# A nanobody for a plant small nuclear ribonucleoprotein, mutant by mutant

The target is probable small nuclear ribonucleoprotein G from *Arabidopsis thaliana*.

Target sequence: MSRSGQPPDLKKYMDKKLQIKLNANRMVTGTLRGFDQFMNLVVDNTVEVNGNDKTDIGMVVIRGNSIVTVEALEPVGRSS

Starting nanobody, numbered straight along the chain: EVQLVESGGGLVQAGGSLRLSCVASGITDSSYAMAWYRQPPGNERDWVATILSEGGYEADSVKGRFTVSRDNAKNTLYLQMNSLEPEDTATYYCWDVQNQIWGQGTLVTVSS

Modelled complex:
Amino acid sequence: MSRSGQPPDLKKYMDKKLQIKLNANRMVTGTLRGFDQFMNLVVDNTVEVNGNDKTDIGMVVIRGNSIVTVEALEPVGRSS
Amino acid sequence: EVQLVESGGGLVQAGGSLRLSCVASGITDSSYAMAWYRQPPGNERDWVATILSEGGYEADSVKGRFTVSRDNAKNTLYLQMNSLEPEDTATYYCWDVQNQIWGQGTLVTVSS
């Protein structure tokens, strides 16, 4: 996974639950529902994680310039 | 102050088509990402489609039959629904992701 902010193949991440690390050591998990050429993401069922505390924040836009890493929490690159 | 108003719902026979519209009022220019959801009777609200810039994404259950689009000059979001099936019966809502606002919903009923 690129750490430079260049999008990999985000298409394979569609509909997959992701862990997204953001600037300032913030982290969210959620399901990828869309993206654009600037790596802005629309994420659904988004949960912000602070230690053991989880906060549901619904469907949000994650700005590409705030993303440090994107990791799938489900298998990607597999058929079906 | 900011409102989303859906329209275009109604009763349609299976195999038919409808185009839903969602008009934003009170929003100047910040509707960057928008989405369609639907709530079938007695069920939870399900994601249908998302649009960012000009990129549209549809849920697998409607892919190839539904297409999300928008007309920025009219501040209007569209959902073109083709090959409708009875299981598409639901109240359809538009959602402005950036402003976190739901529309009122428009009912679509697909009869067999």

Every structure and every outcome below was computed by a structure prediction model, and none has been tested in the laboratory.

## Y57→F

Y57 sits in the binder's CDR2. In the starting design, which is the first working design, it packs against the target's M14, G34 and F35, and its side chain hydrogen-bonds to the backbone of F35. Phenylalanine keeps the ring but has no hydroxyl. What does losing that group cost?

The mutation is predicted to be neutral, so the working design stays as it was. F57 still packs against M14, G34 and F35, but the hydrogen bond is gone. The aromatic packing probably matters more here than the polar contact.

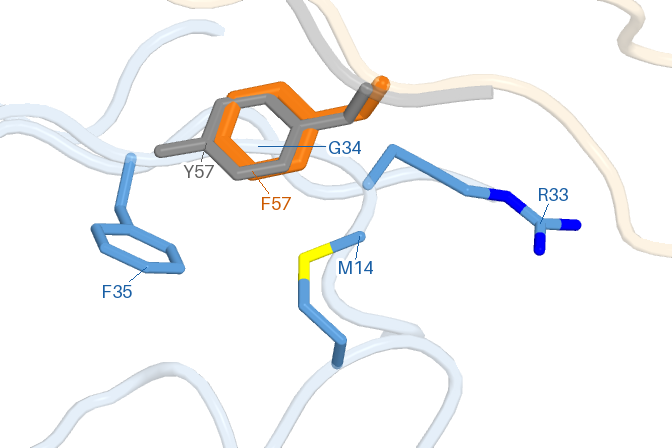
Y57→F in close-up, with the old side chain in gray, the new one in orange and the target's M14, R33, G34 and F35 in blue. Each close-up shows one of several predicted models, with close polar atoms joined by dashes; a bond that most other predictions lack is treated as absent in the text.

## Y57→H

The same CDR2 tyrosine, with the same packing and the same hydrogen bond to F35's backbone, now becomes histidine. This ring is smaller and more polar, yet it can still form hydrogen bonds. Is that a fair exchange?

The calculation sees essentially no difference, and the working design is kept. H57 reproduces every contact listed for the tyrosine: packing on the target's M14, G34 and F35, and the hydrogen bond to F35's backbone. A ring that can both pack and hydrogen-bond seems an adequate stand-in.

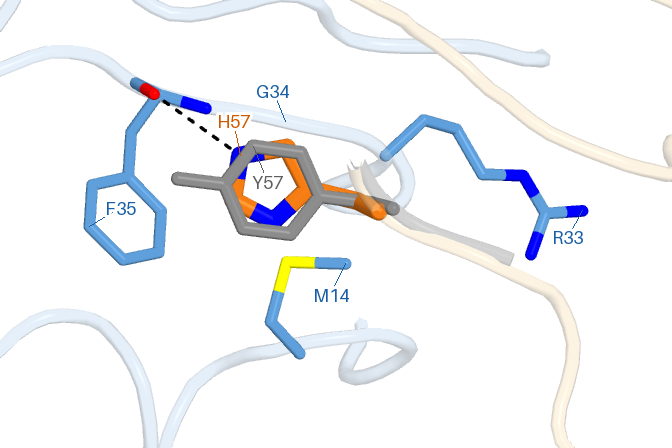
Y57→H in close-up, beside the target's M14, R33, G34 and F35.

## A33→S

A33 lies in CDR1 and makes only marginal contact with the target's V42 and V61. Serine is barely larger, but it brings a hydroxyl. Can so small a mutation matter at a position that touches so little?

It is expected to hurt, and the mutation is not carried forward. S33 has the same faint contacts with V42 and V61, but the nanobody settles into a somewhat different modelled position on the target. A polar group facing two greasy valines may be unwelcome, though the contacts alone do not explain the loss.

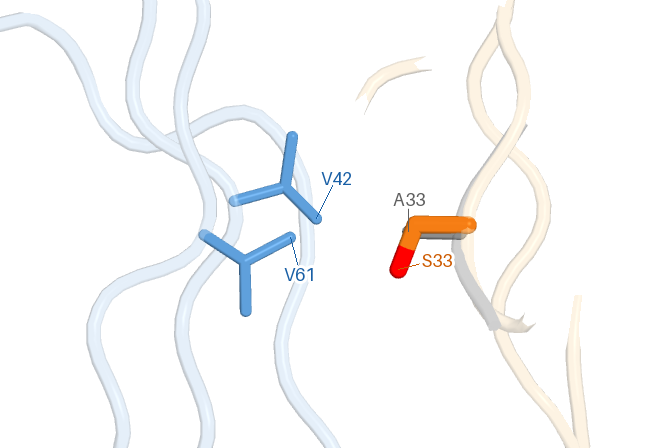
A33→S in close-up, beside the target's V42 and V61.

## Y57→K

Back at position 57, the tyrosine's packing on the target's M14, G34 and F35 and its hydrogen bond to F35's backbone are put at stake again. Lysine is long, flexible and positively charged, and the target has an acidic residue, D15, nearby. Would you trade a ring for a charge?

The calculation disfavors the trade, and the tyrosine stays in the working design. K57 does form a salt bridge with D15, and the binder's W47 gains packing on M59. However, K57 keeps only M14 of its former packing partners. The new charge pairing probably does not make up for the lost contacts with G34 and F35.

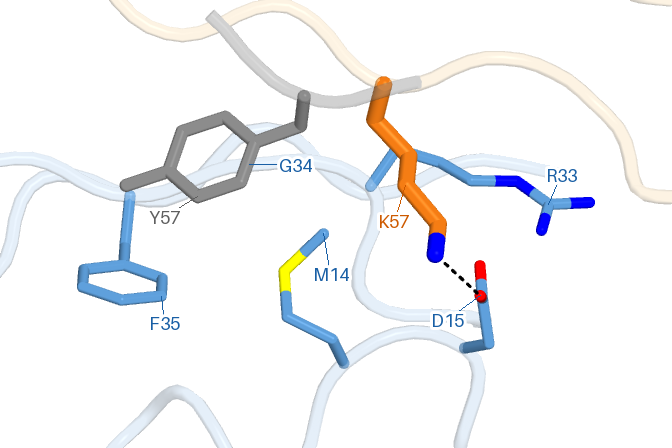
Y57→K in close-up, beside the target's M14, D15, R33, G34 and F35.

## S53→D/Y57→L

This mutant changes two CDR2 residues. S53 only grazes the target's D36, and aspartate would place a negative charge there. Y57 has its familiar packing and hydrogen bond, and leucine would offer grease without a ring. How does the pair fare?

Binding is predicted to weaken greatly, so neither mutation is kept. D53 has no lasting contact with the target, while L57 still packs on M14, G34 and F35 but loses the hydrogen bond to F35's backbone. Repulsion between D53 and the target's D36 is one plausible contributor. Because the two changes came together, their shares of the damage cannot be separated.

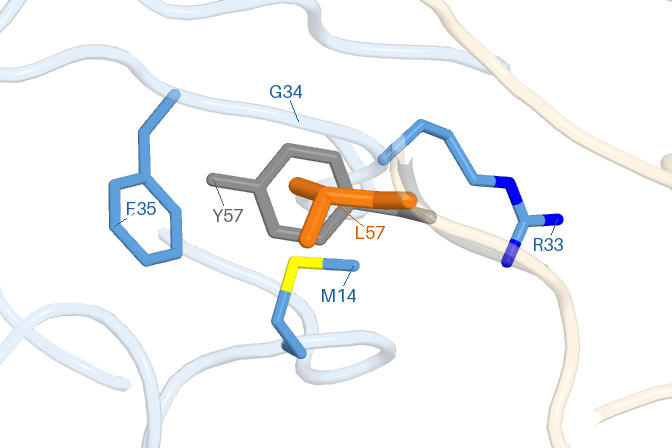
Y57→L in close-up, beside the target's M14, R33, G34 and F35.

## Y57→F/V97→Y

Here the phenylalanine already seen at position 57 is paired with a change in CDR3. V97 packs on the target's M59, V60 and V61, and tyrosine would be larger and aromatic. Y57 starts from the same contacts as before. Does the pair do more than the phenylalanine did alone?

The modelled interface improves, and this mutant becomes the working design, carrying both F57 and Y97. F57 keeps its packing without the hydrogen bond. Y97 holds on to M59, V60 and V61 and adds V42. Elsewhere, the binder's W47 now packs on M14 and W102 on M59, while A35 lets go of M59. The bigger ring probably covers more of the greasy surface, but this mutant alone cannot divide the credit.

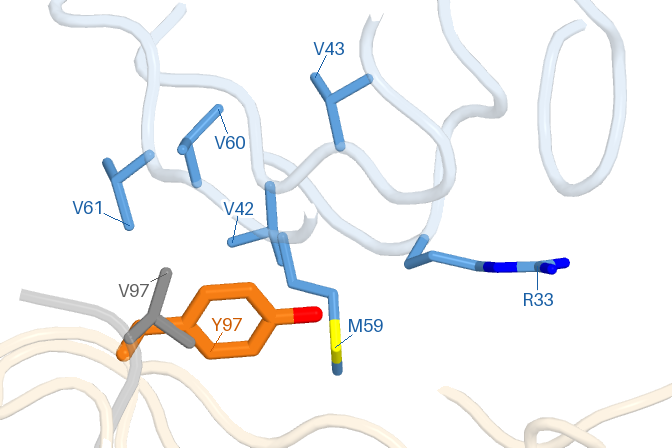
V97→Y in close-up, beside the target's R33, V42, V43, M59, V60 and V61.

## G55→N

G55, in CDR2, has no lasting contact with the target. Asparagine would give it a polar side chain able to form hydrogen bonds. Is an unused position an opportunity?

The mutation is predicted to be neutral, and the working design keeps its glycine. N55 does hydrogen-bond to the backbone of the target's F35, but the neighboring L52 no longer packs on G34. The gain and the loss may roughly cancel.

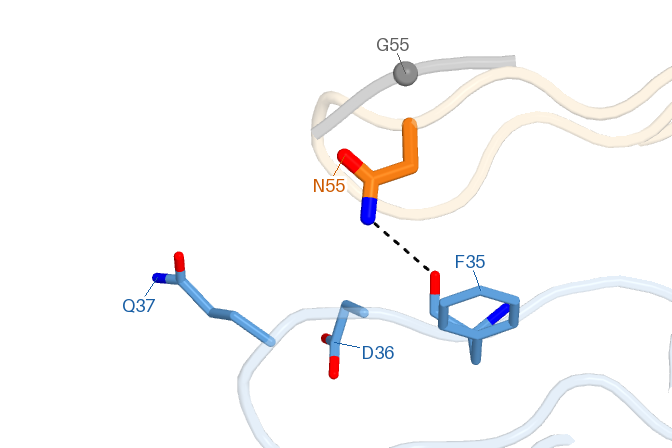
G55→N in close-up, beside the target's F35, D36 and Q37.

## T50→W

T50, also in CDR2, hydrogen-bonds through its side chain to the backbone of the target's R33 and packs on V42. Tryptophan is far bulkier and could reach more of the surface. Does more contact mean a better mutant?

Not by this calculation, which places it level with the working design, so T50 remains. W50 packs on V42, M59 and V61 but gives up the hydrogen bond to R33, and the whole nanobody shifts on the target. Y32 gains packing on R63, W47 packs on M59, and S53 hydrogen-bonds to D36. In return, Y32 loses its hydrogen bond to D36, and Y37 loses both its hydrogen bond to D44 and its packing on M59. The large side chain probably buys its contacts at the expense of others.

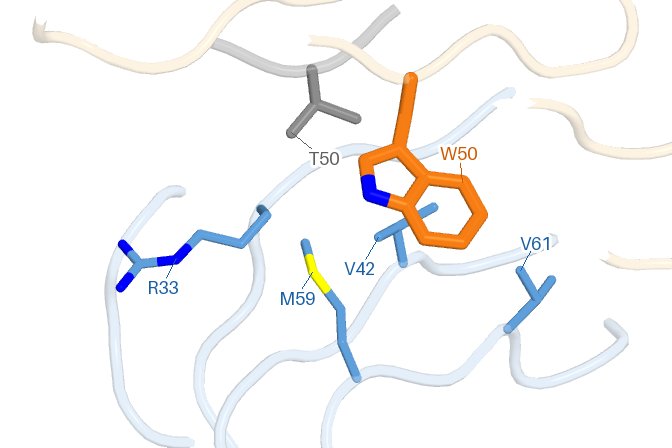
T50→W in close-up, beside the target's R33, V42, M59 and V61.

## L52→Q

L52, in the middle of CDR2, packs on the target's G34, F35, D36 and V42. Glutamine is of similar size but polar, so it exchanges grease for the ability to hydrogen-bond. Would you give up the leucine?

The mutation is predicted to be beneficial, and Q52 joins F57 and Y97 in the working design. Its side chain hydrogen-bonds to the backbone of both F35 and N40 while still packing on F35 and V42. The packing on G34 and D36 is lost. A polar side chain probably suits this spot because it can satisfy polar backbone groups that leucine cannot.

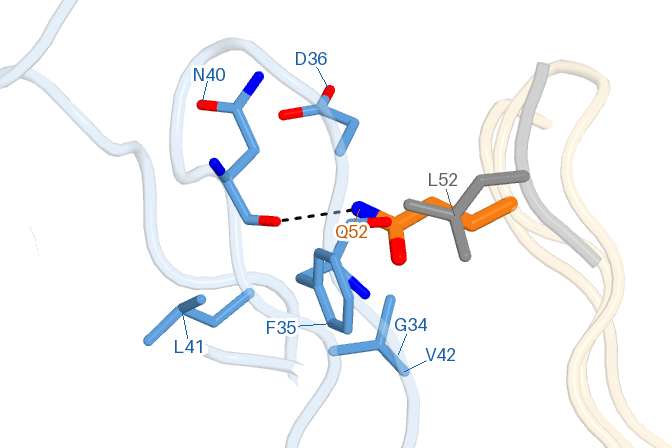
L52→Q in close-up, beside the target's G34, F35, D36, N40, L41 and V42.

## Y32→H

In CDR1 of the working design, Y32 hydrogen-bonds to the target's D36 and packs on V61. Histidine was a comfortable replacement for tyrosine at position 57. Is it equally at home here?

This time it is expected to hurt badly, and Y32 stays. H32 has no lasting contact with the target, so both the hydrogen bond and the packing disappear. The smaller side chain may simply be unable to replace what the tyrosine does.

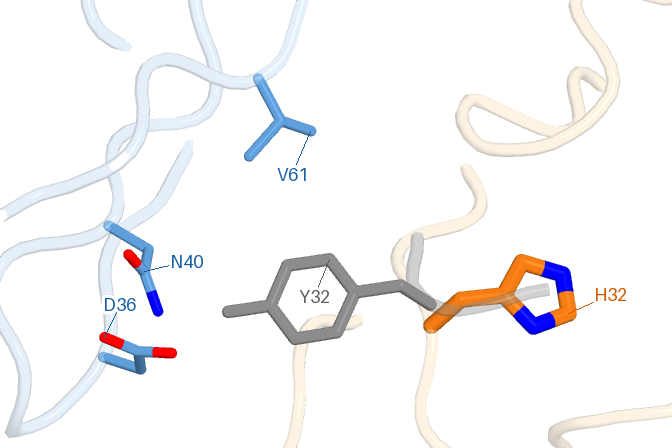
Y32→H in close-up, beside the target's D36, N40 and V61.

## F57→L/Y97→S

Two of the working design's aromatic residues change together. F57 packs on the target's M14, G34 and F35, and Y97 packs on V42, M59, V60 and V61. Leucine keeps some grease at 57, whereas serine is small and polar. What remains of the interface?

The calculation strongly disfavors the mutant, and the working design is unchanged. The model no longer places the nanobody on the target with any assurance, so there are no new contacts to read. Losing both rings probably strips away too much packing, but the pair does not show which loss matters more.

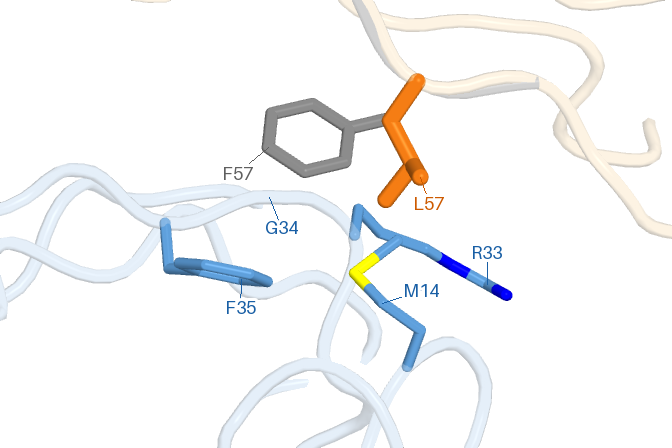
F57→L in close-up, with the mutant laid onto the earlier design's pose, beside the target's M14, R33, G34 and F35.

## Y97→V

This mutation restores the starting valine at position 97 while leaving F57 and Q52 in place. The tyrosine packs on the target's V42, M59, V60 and V61. How much rests on it?

A great deal, it seems: binding is predicted to weaken severely, and Y97 is retained. V97 packs only on M59 and V60. The binder's A35 regains M59, but W102 loses it. With nothing else changed, this result ties a large predicted benefit to the tyrosine in the present design, probably through its larger packing surface.

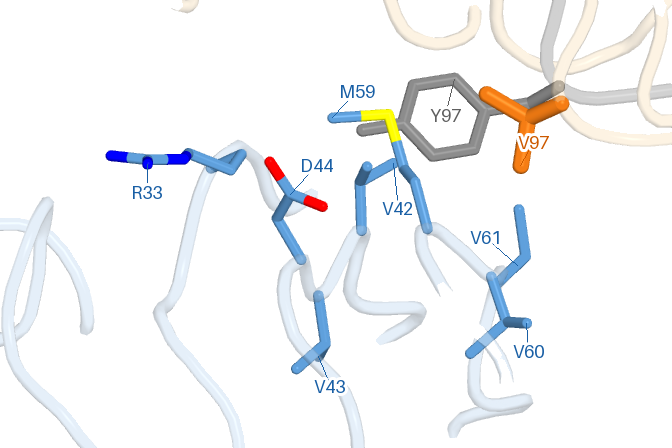
Y97→V in close-up, beside the target's R33, V42, V43, D44, M59, V60 and V61.

## Y97→I

Isoleucine is larger than valine and just as greasy, but it has no ring. It takes over from the same tyrosine, with the same packing on V42, M59, V60 and V61. Is the extra bulk enough?

The mutation is predicted to be highly deleterious, so the tyrosine stays. I97 keeps V42, M59 and V60 and misses only V61. Around it, A35 again gains M59 and W102 loses it. These modest differences do not fully account for so large a drop, though the missing aromatic ring may be part of it.

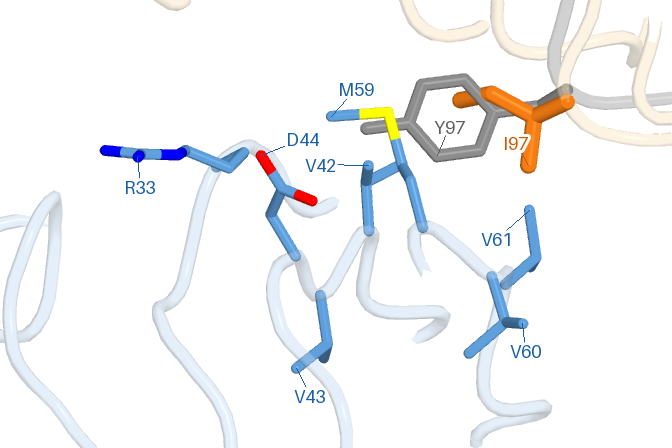
Y97→I in close-up, beside the target's R33, V42, V43, D44, M59, V60 and V61.

## A33→Q/F57→V

A33, still only brushing the target's V42 and V61, becomes the longer, polar glutamine. At the same time F57, packed on M14, G34 and F35, becomes the smaller valine. Can the interface absorb both?

The modelled interface deteriorates sharply, and neither mutation is adopted. The prediction yields no dependable placement, leaving no contacts to compare. Crowding at 33 and lost packing at 57 are both plausible causes, and this mutant cannot tell them apart.

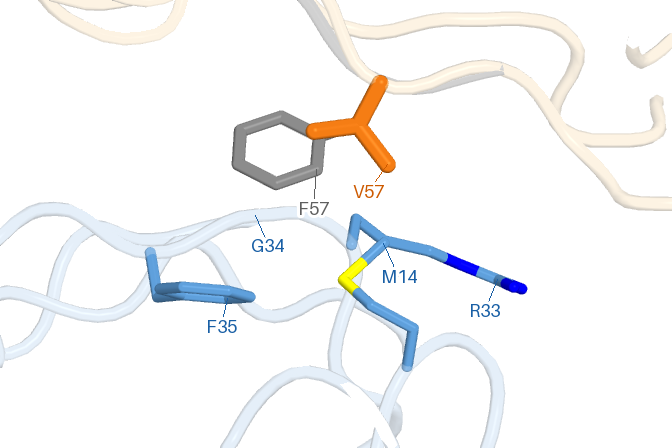
F57→V in close-up, with the mutant laid onto the earlier design's pose, beside the target's M14, R33, G34 and F35.

## F57→I

Now position 57 changes by itself. F57 packs on the target's M14, G34 and F35, and isoleucine would keep the greasy character while removing the ring. Is grease sufficient?

It is expected to hurt a great deal, and F57 remains in the working design. The model again fails to settle on a reliable position for the nanobody, so the contacts cannot explain the result directly. Since this is the only mutation, the loss does belong to position 57, and the missing aromatic ring is the likeliest reason.

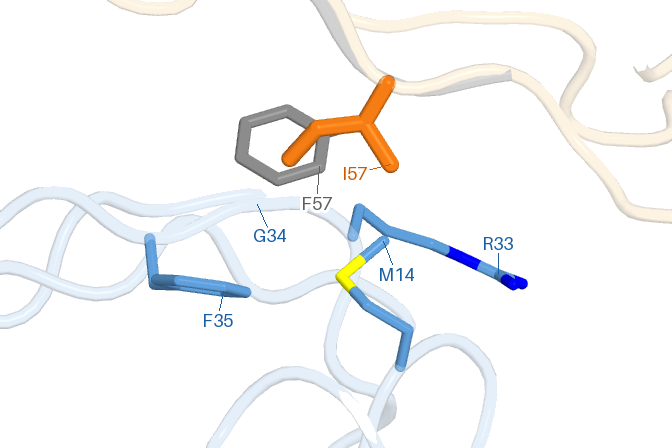
F57→I in close-up, with the mutant laid onto the earlier design's pose, beside the target's M14, R33, G34 and F35.

## Q52→G/F57→Y

Q52 hydrogen-bonds to the backbone of the target's F35 and N40 and packs on F35 and V42. Glycine would remove that side chain altogether. Alongside it, F57, packed on M14, G34 and F35, returns to the starting tyrosine. Which way does this pair go?

It is predicted to be strongly deleterious, and the working design holds. No trustworthy arrangement emerges from the model. Losing the glutamine's side chain is a plausible cause, given that tyrosine and phenylalanine were interchangeable in the starting design, but the two mutations were not separated here.

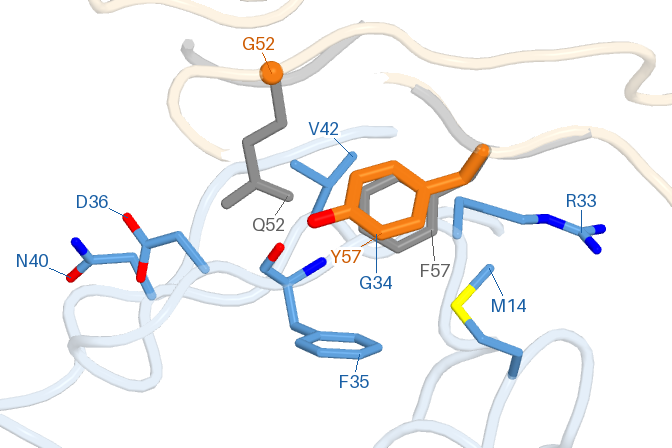
Q52→G/F57→Y in close-up, with the mutant laid onto the earlier design's pose, beside the target's M14, R33, G34, F35, D36, N40 and V42.

## Y97→W

Tryptophan is aromatic and larger than tyrosine. At position 97 it would replace a ring that packs on the target's V42, M59, V60 and V61. If a ring is good, is a bigger one better?

The calculation disfavors it heavily, and Y97 is kept. The mutant has no confidently modelled position, so its contacts are unknown. Tryptophan may be too bulky for this spot.

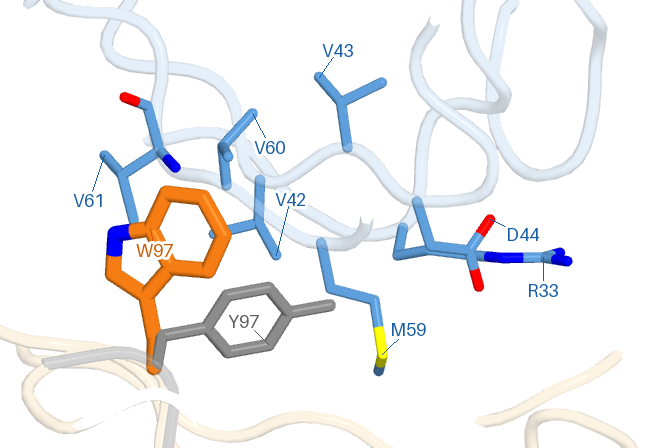
Y97→W in close-up, with the mutant laid onto the earlier design's pose, beside the target's R33, V42, V43, D44, M59, V60 and V61.

## The design that remains

The best design overall is the one that gained Q52 after F57 and Y97. It differs from the start by Y57→F, V97→Y and L52→Q, and its predicted improvement over the start is large, although the model is only moderately confident in the interface.

Final design: EVQLVESGGGLVQAGGSLRLSCVASGITDSSYAMAWYRQPPGNERDWVATIQSEGGFEADSVKGRFTVSRDNAKNTLYLQMNSLEPEDTATYYCWDYQNQIWGQGTLVTVSS

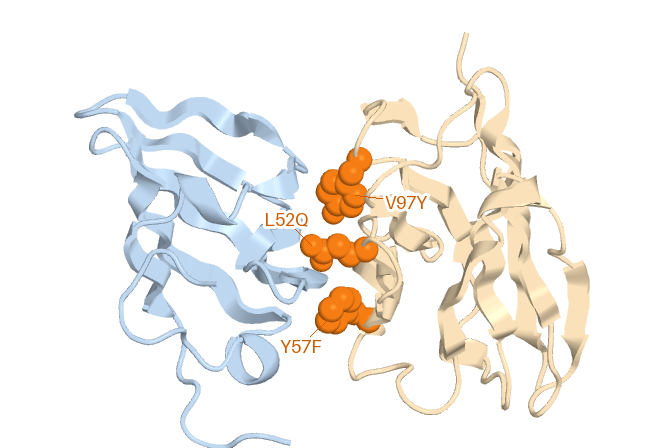
The whole final complex, with the target in pale blue, the binder in pale orange and the side chains that differ from the start as orange spheres.

## What this target wants from a binder

The predictions favor an aromatic CDR3 residue of the right size at position 97, facing the target's V42, M59, V60 and V61. Tyrosine is the best choice tried: valine and isoleucine fall well short, and so does the larger tryptophan. Serine also failed there, but only alongside a change at 57.

Position 57 wants a flat ring against M14, G34 and F35. Phenylalanine, tyrosine and histidine were equivalent in the starting design, while lysine was worse despite its salt bridge to D15. In the later design, isoleucine alone was very costly. Leucine and valine appeared only in poor pairs, so the case against them is less certain.

Position 52 favors a polar side chain that can reach the backbone of F35 and N40, and glutamine does better than leucine. Glycine looks risky, though it was tried only together with a change at 57. In CDR1, Y32 is worth keeping for its contacts with D36 and V61, since histidine loses both. A33 is best left small and nonpolar: serine alone was worse, and glutamine was tried only in a poor pair.

Positions 50 and 55 offer a final caution. Each gained new contacts without a predicted benefit, because other contacts were lost. On this target, the predictions favor well-matched rings and well-placed polar groups over sheer bulk, an added charge, or a longer tally of contacts.